A tyrosine stood out among the aliphatic and polar side chains of a largely helical site on a DUF721 domain-containing protein from a Saprospiraceae bacterium. This protein was the target, and the binder was an antibody Fv. Every structure and binding outcome described here was predicted from modeled complexes, not measured.

Target sequence: MKEEDQKIKGIIGKIFQKEDKLSRVYNNFSIDQIWRDTFGNVISNYTTSVKYYKGTLTVYISSAPLRQELDMSKDSVVKKLNAALKYKKVEKLVIR

Starting design: VH: QVQLQESGPGLVKPSETLSLTCAVSGYSILGLSQLGWIRQPPGKGLEWIGSITVEGSANYNPSLKSRVTISVDTSKNQFSLKLSSVTAADTAVYYCAGTHFLTSTAWNWGQGTLVTVSS VL: QSVLTQPPSVSAAPGQKVTISCSGSSSNIGSNSVSWYQQLPGTAPKLLIYDNSERASGIPDRFSGSKSGTSATLGITGLQTGDEADYYCGTSDSSGRYVFGGGTKLEIK

The prefixes H: and L: denote the binder's heavy and light chains, and unprefixed residues belong to the target. Numbering is sequential along each chain rather than by an antibody scheme.

The starting interface came from the heavy-chain loops. In CDR-H1, H:Y27 lay against E69, H:S28 against P65 and E69, and H:L30 against the tyrosine, Y46. In CDR-H2, H:V54 and H:E55 met V42, with H:E55 also reaching N41 and N45. In CDR-H3, H:F101 rested on F39, I43, L70 and V77, beside H:L102. Each variant was made from the best design so far and compared with it.

## Variant 1: threonine in CDR-H3

H:L102T scored about the same as the starting design and was not kept. Leucine had touched F39, S76 and V77, whereas the shorter threonine touched only S76. The backbone hydrogen bond to K80 survived, which suggested that it mattered more than leucine's reach.

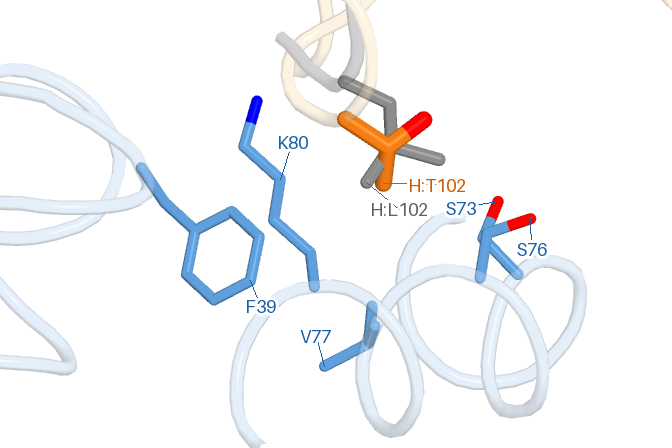
H:L102T is shown with F39, S73, S76, V77 and K80, with the old side chain in gray, the new one in orange and target residues in blue. Each close-up shows one of several predicted models, with close polar atoms joined by dashes; a bond that most other predictions lack is treated as absent in the text.

## Variant 2: leucine in CDR-H1

H:S28L was predicted to weaken binding. Serine had sat against P65 and E69, with its backbone hydrogen-bonded to E69. The variant could not be placed reliably on the target, so crowding by the larger leucine was only a possible explanation.

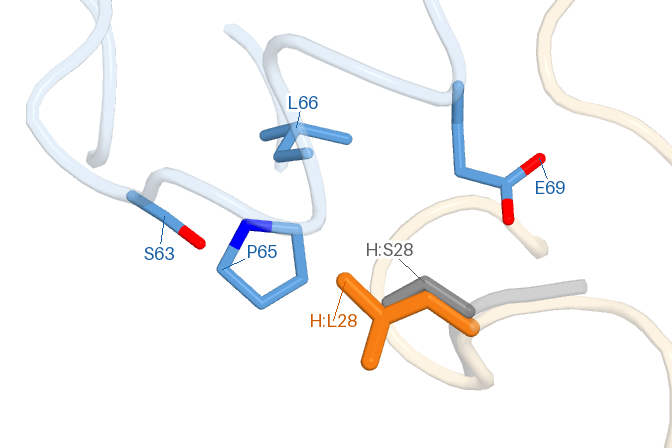
H:S28L is shown near S63, P65, L66 and E69.

## Variant 3: glutamate in CDR-H3

H:F101E scored far below the starting design. Phenylalanine had covered the hydrophobic cluster of F39, I43, L70 and V77, and no dependable pose emerged with glutamate. Burying a carboxylate among nonpolar side chains would probably cost hydration and return little.

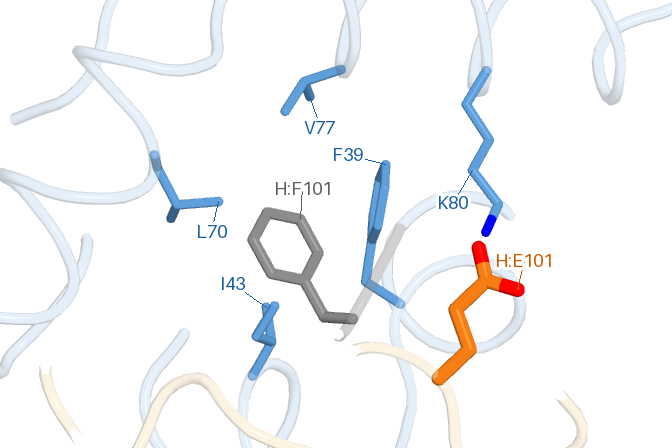
H:F101E, laid onto the earlier design's pose, is shown with F39, I43, L70, V77 and K80.

## Variant 4: serine in CDR-H1

With H:L30S, the binder was predicted to bind much more weakly. Leucine had rested against Y46, while the serine variant's position on the target was uncertain. A small, polar side chain presumably offered the ring too little surface.

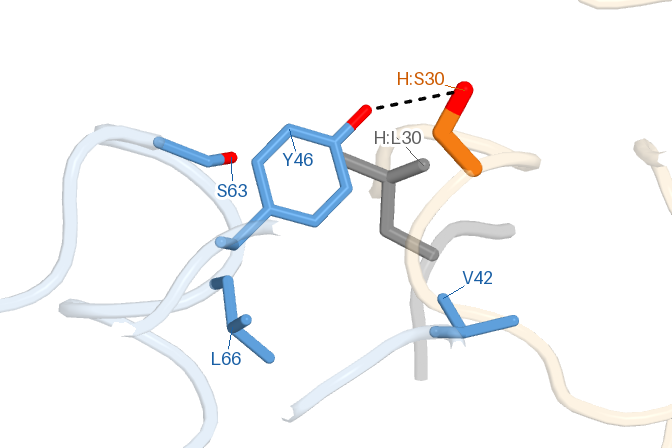
H:L30S is shown beside V42, Y46, S63 and L66.

## Variant 5: tyrosine in CDR-H1

H:L30Y was predicted to strengthen binding, and it became the best design so far. Tyrosine kept leucine's contact with Y46 and extended to S63, P65 and L66. Nearby, H:T53 gained contact with V42, and H:E55 settled against N45. The broad ring appeared to bridge the Y46 helix and the start of the helix carrying L66, a span that leucine had not covered.

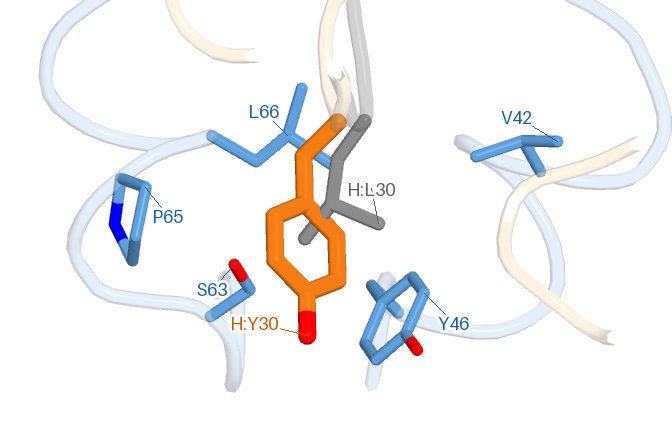
H:L30Y is shown among V42, Y46, S63, P65 and L66.

## Variant 6: histidine in CDR-H1

H:Y27H was far superior by the score and was carried forward with H:L30Y. Tyrosine had simply leaned on E69, whereas histidine both touched it and formed a hydrogen bond to it. The compact imidazole probably placed a donor where the carboxylate could use it.

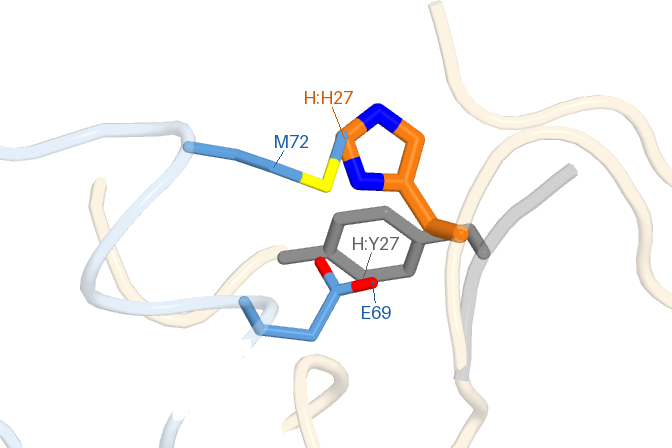
H:Y27H is shown with E69 and M72.

## Variant 7: arginines in CDR-H1

Together, H:H27R and H:S28R scored below the best design so far. H:R27 replaced histidine's hydrogen bond with a salt bridge to E69 and reached M72. H:R28 retained the backbone bond to E69 and added contact with P65. These seemingly favorable contacts did not explain the decline, and neither change could be blamed individually.

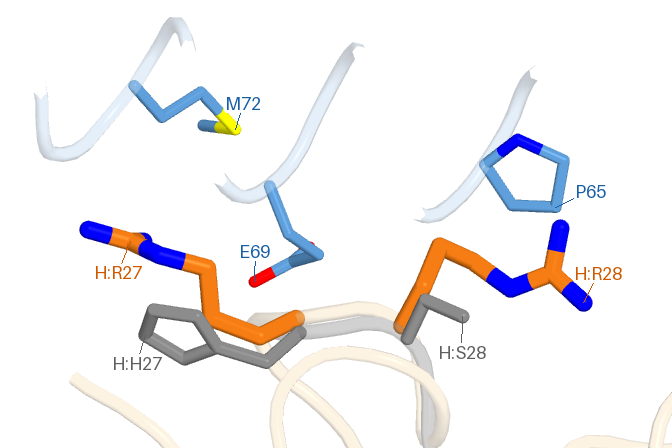
H:H27R and H:S28R are shown with P65, E69 and M72.

## Variant 8: valines in CDR-H2 and CDR-H3

The pair H:T53V and H:F101V was expected to hurt greatly. Threonine had touched V42, and phenylalanine had contacted E69 as well as its hydrophobic cluster. The variant had no trustworthy pose. Valine may have been too short to replace the ring, although the effects of the two changes could not be separated.

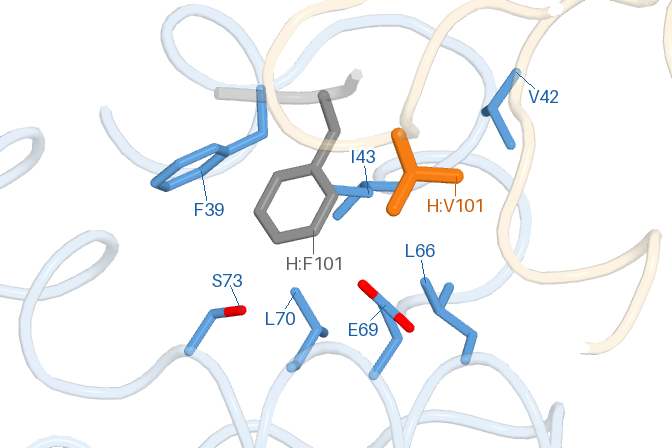
H:F101V is shown with F39, V42, I43, L66, E69, L70 and S73.

## Variant 9: tyrosine in CDR-H2, asparagine in CDR-H3

Combining H:E55Y with H:T105N gave a variant predicted to bind more tightly, and both changes were kept. Glutamate had hydrogen-bonded to N45 and touched N45 and Y46. Tyrosine gave up the bond but spread across V42, N45 and Y46, while H:V54 gained contact with Y46. Position H:105 made no steady contact before or after. Broader coverage of the helix was a plausible cause, but neither change was tested alone.

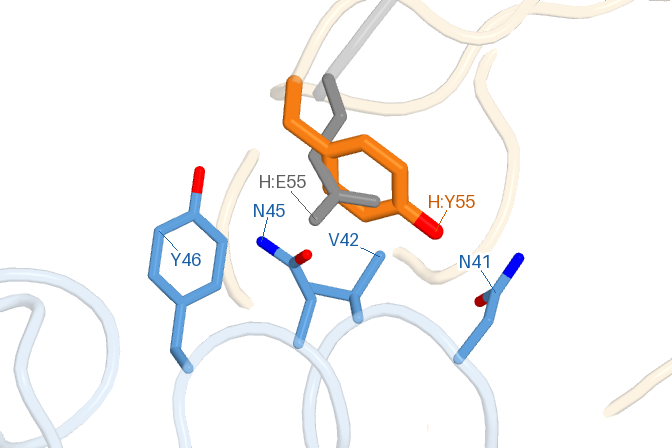
H:E55Y is shown with N41, V42, N45 and Y46.

## Variant 10: serine in CDR-H3

H:L102S was inferior by the score. Leucine had contacted S76 and V77 and bonded to K80 through its backbone, whereas serine only grazed S76 and K80 and lost that bond. H:S104 acquired a hydrogen bond to K80, and H:F101 reached E69 and S73, apparently without compensating. Unlike threonine, serine may have been too small to hold the loop in place.

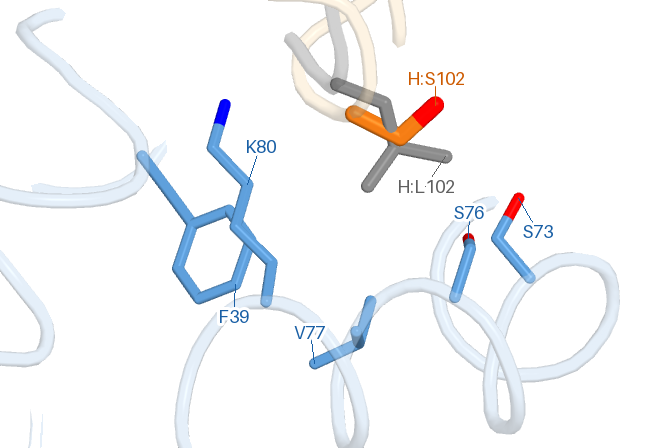
H:L102S is shown near F39, S73, S76, V77 and K80.

## Variant 11: lysine in CDR-H1

H:Q34K left predicted binding essentially unchanged and was not adopted. Glutamine had only brushed N41, and lysine found no consistent partner. The position was probably too peripheral for the added charge to matter.

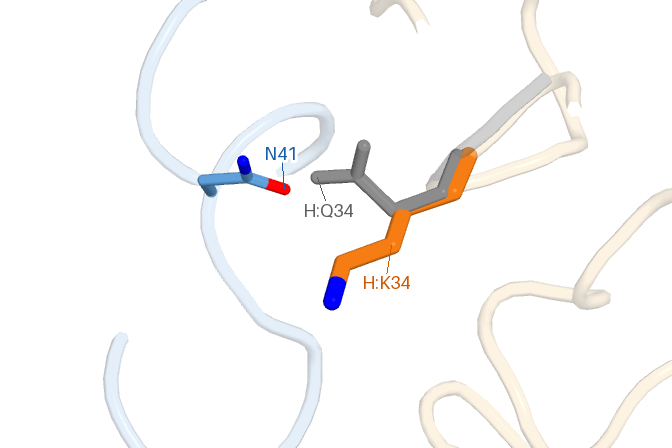
H:Q34K is shown with N41.

## Variant 12: isoleucine in CDR-H3

H:L102I scored level with the best design so far, so leucine stayed. Isoleucine preserved the contacts with S76 and V77 and the backbone bond to K80. H:F101 traded F39 for E69 and S73, and H:S104 bonded to K80. A similarly sized aliphatic side chain seemed to serve equally well.

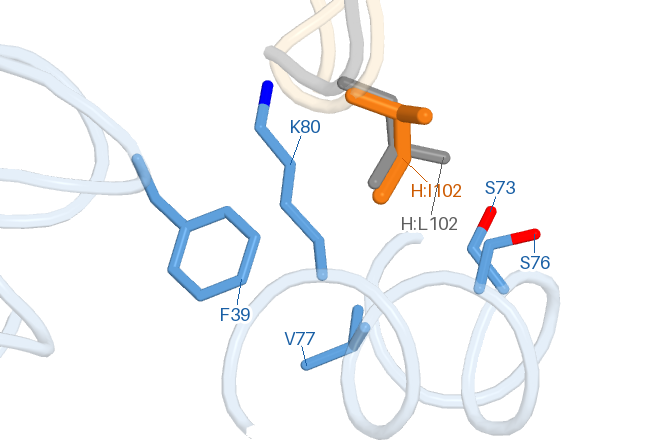
H:L102I is shown beside F39, S73, S76, V77 and K80.

## Variant 13: isoleucine elsewhere in CDR-H3

H:F101I was predicted to weaken binding sharply. Isoleucine touched V42 and I43 but lost phenylalanine's contacts with F39, L70 and V77. H:L102 picked up F39, while H:H27 no longer lay against E69. Hydrophobicity alone thus appeared insufficient, and the cluster probably needed the length and flat face of the ring.

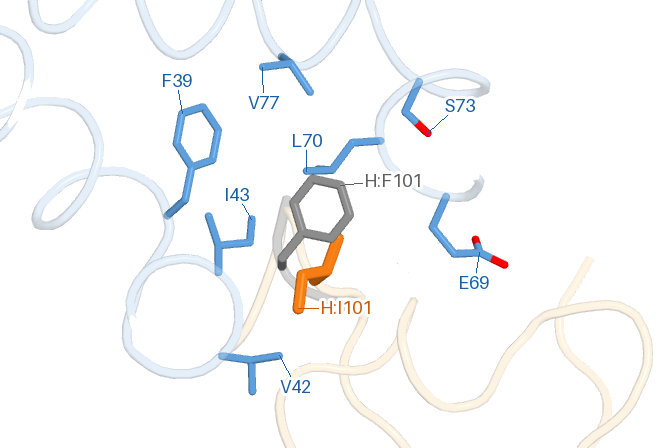
H:F101I is shown among F39, V42, I43, E69, L70, S73 and V77.

## Variant 14: tyrosine in CDR-H2

H:V54Y scored far below the best design so far. Tyrosine kept valine's contacts with V42 and Y46 and added a hydrogen bond to the V42 backbone. However, the neighboring H:Y55 lost Y46 and met N41 instead. The extra bulk may have displaced that neighbor at a cost greater than the new bond repaid.

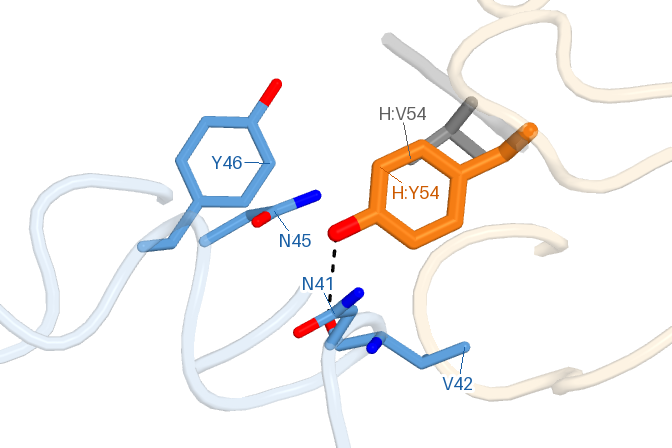
H:V54Y is shown with N41, V42, N45 and Y46.

## Variant 15: leucines in CDR-H2 and CDR-H3

The variant carrying H:Y55L and H:F101L was far inferior by the score. H:L55 touched the same residues as tyrosine had, but H:L101 retained only I43 from the hydrophobic cluster. H:Y30 lost S63 and H:V54 lost Y46, although H:L102 gained F39. The resemblance to H:F101I pointed toward position H:101, without excluding a cost at H:55.

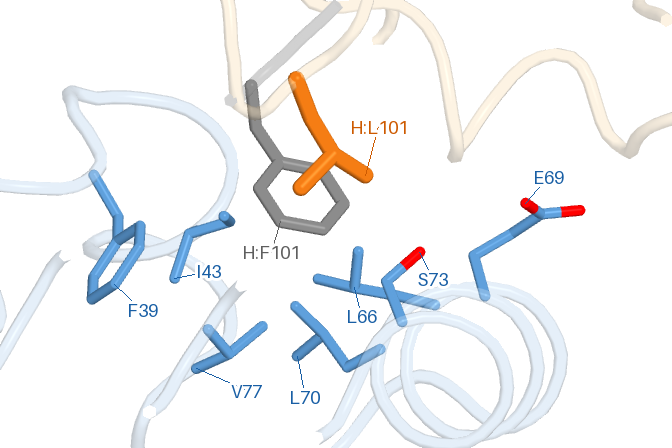
H:F101L is shown with F39, I43, L66, E69, L70, S73 and V77.

## Variant 16: arginine and valine in CDR-H1

H:H27R with H:G31V was expected neither to help nor to hurt, and the pair was set aside. In place of histidine's hydrogen bond to E69, arginine made a salt bridge, touched M72 and bonded to S73. Valine rested on E69, where glycine had only skimmed L66 and E69. The H:S33 backbone bonded to N41 and H:L102 gained F39, while H:Y30 lost S63.

The richer contacts did not account for the flat result. Comparison with variant 7 hinted that H:S28R had been costly there, but the accompanying changes prevented a firm conclusion.

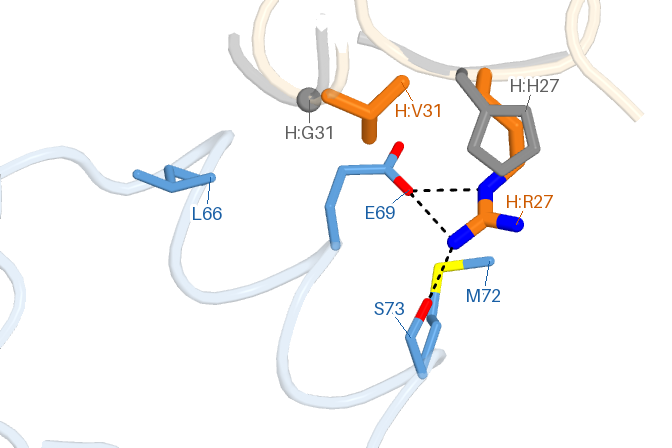
H:H27R and H:G31V are shown with L66, E69, M72 and S73.

## Variant 17: glutamine in CDR-H1

H:L32Q made no appreciable difference to the score and was not retained. Both side chains made only glancing contact with V42, which probably explained the tolerance for a polar replacement. Elsewhere, H:F101 gained E69 and H:L102 gained F39, without a net predicted benefit.

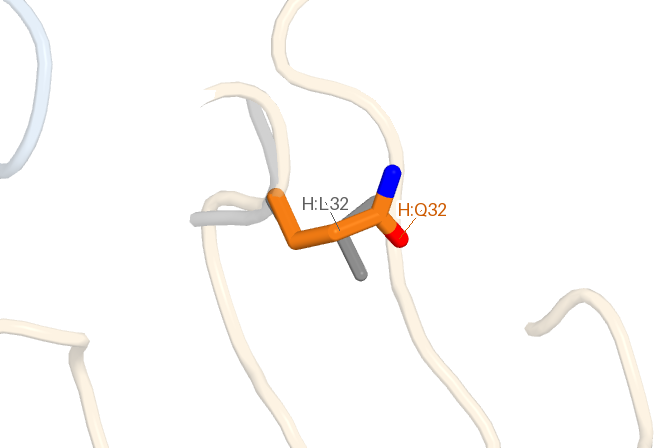
H:L32Q is shown with no target residue close enough to be drawn.

## Variant 18: tryptophan in CDR-H3

With H:L102W, the binder was predicted to bind far more weakly. Tryptophan touched S73, S76 and K80 but lost leucine's contact with V77 and the backbone bond to K80, which H:S104 bonded to instead. Farther away, H:Y30 lost S63, and both H:V54 and H:Y55 lost Y46. The large indole may have shifted the whole binder.

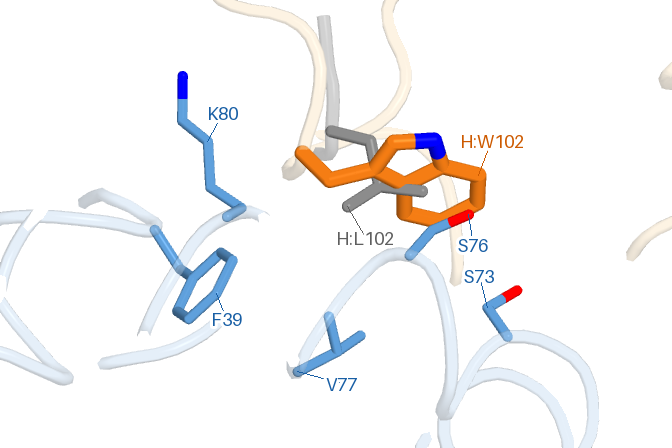
H:L102W is shown near F39, S73, S76, V77 and K80.

## What the predictions favored

The best design overall was variant 9, carrying H:Y27H, H:L30Y, H:E55Y and H:T105N. It scored far above the starting design, and its interface was modeled with confidence.

Final design: VH: QVQLQESGPGLVKPSETLSLTCAVSGHSIYGLSQLGWIRQPPGKGLEWIGSITVYGSANYNPSLKSRVTISVDTSKNQFSLKLSSVTAADTAVYYCAGTHFLTSNAWNWGQGTLVTVSS VL: QSVLTQPPSVSAAPGQKVTISCSGSSSNIGSNSVSWYQQLPGTAPKLLIYDNSERASGIPDRFSGSKSGTSATLGITGLQTGDEADYYCGTSDSSGRYVFGGGTKLEIK

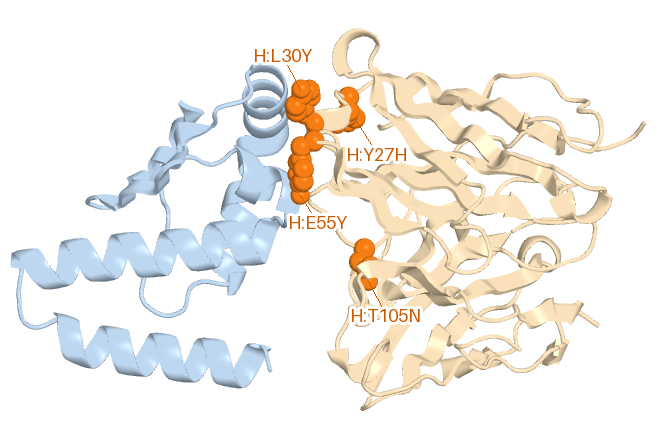
The final complex is shown with the target in pale blue, the binder in pale orange and the side chains that differ from the start as orange spheres.

Against this target, the predictions favored phenylalanine at H:101 over F39, I43, L70 and V77, and tyrosine at H:30 spanning Y46, S63, P65 and L66. At E69, they favored a hydrogen-bonding histidine at H:27 beside a small serine at H:28. Along V42, N45 and Y46, they favored a compact valine at H:54 next to tyrosine at H:55, although that tyrosine's advantage was seen only together with H:T105N. Position H:102 accepted leucine, isoleucine or threonine, all of medium size and all preserving the backbone bond to K80.

The changes to avoid, by these predictions, were charged or aliphatic replacements at H:101, serine at H:30 or H:102, and added bulk at H:28, H:54 or H:102. Substitutions at the peripheral H:32 and H:34 offered no predicted gain, nor did the variants with a salt bridge to E69.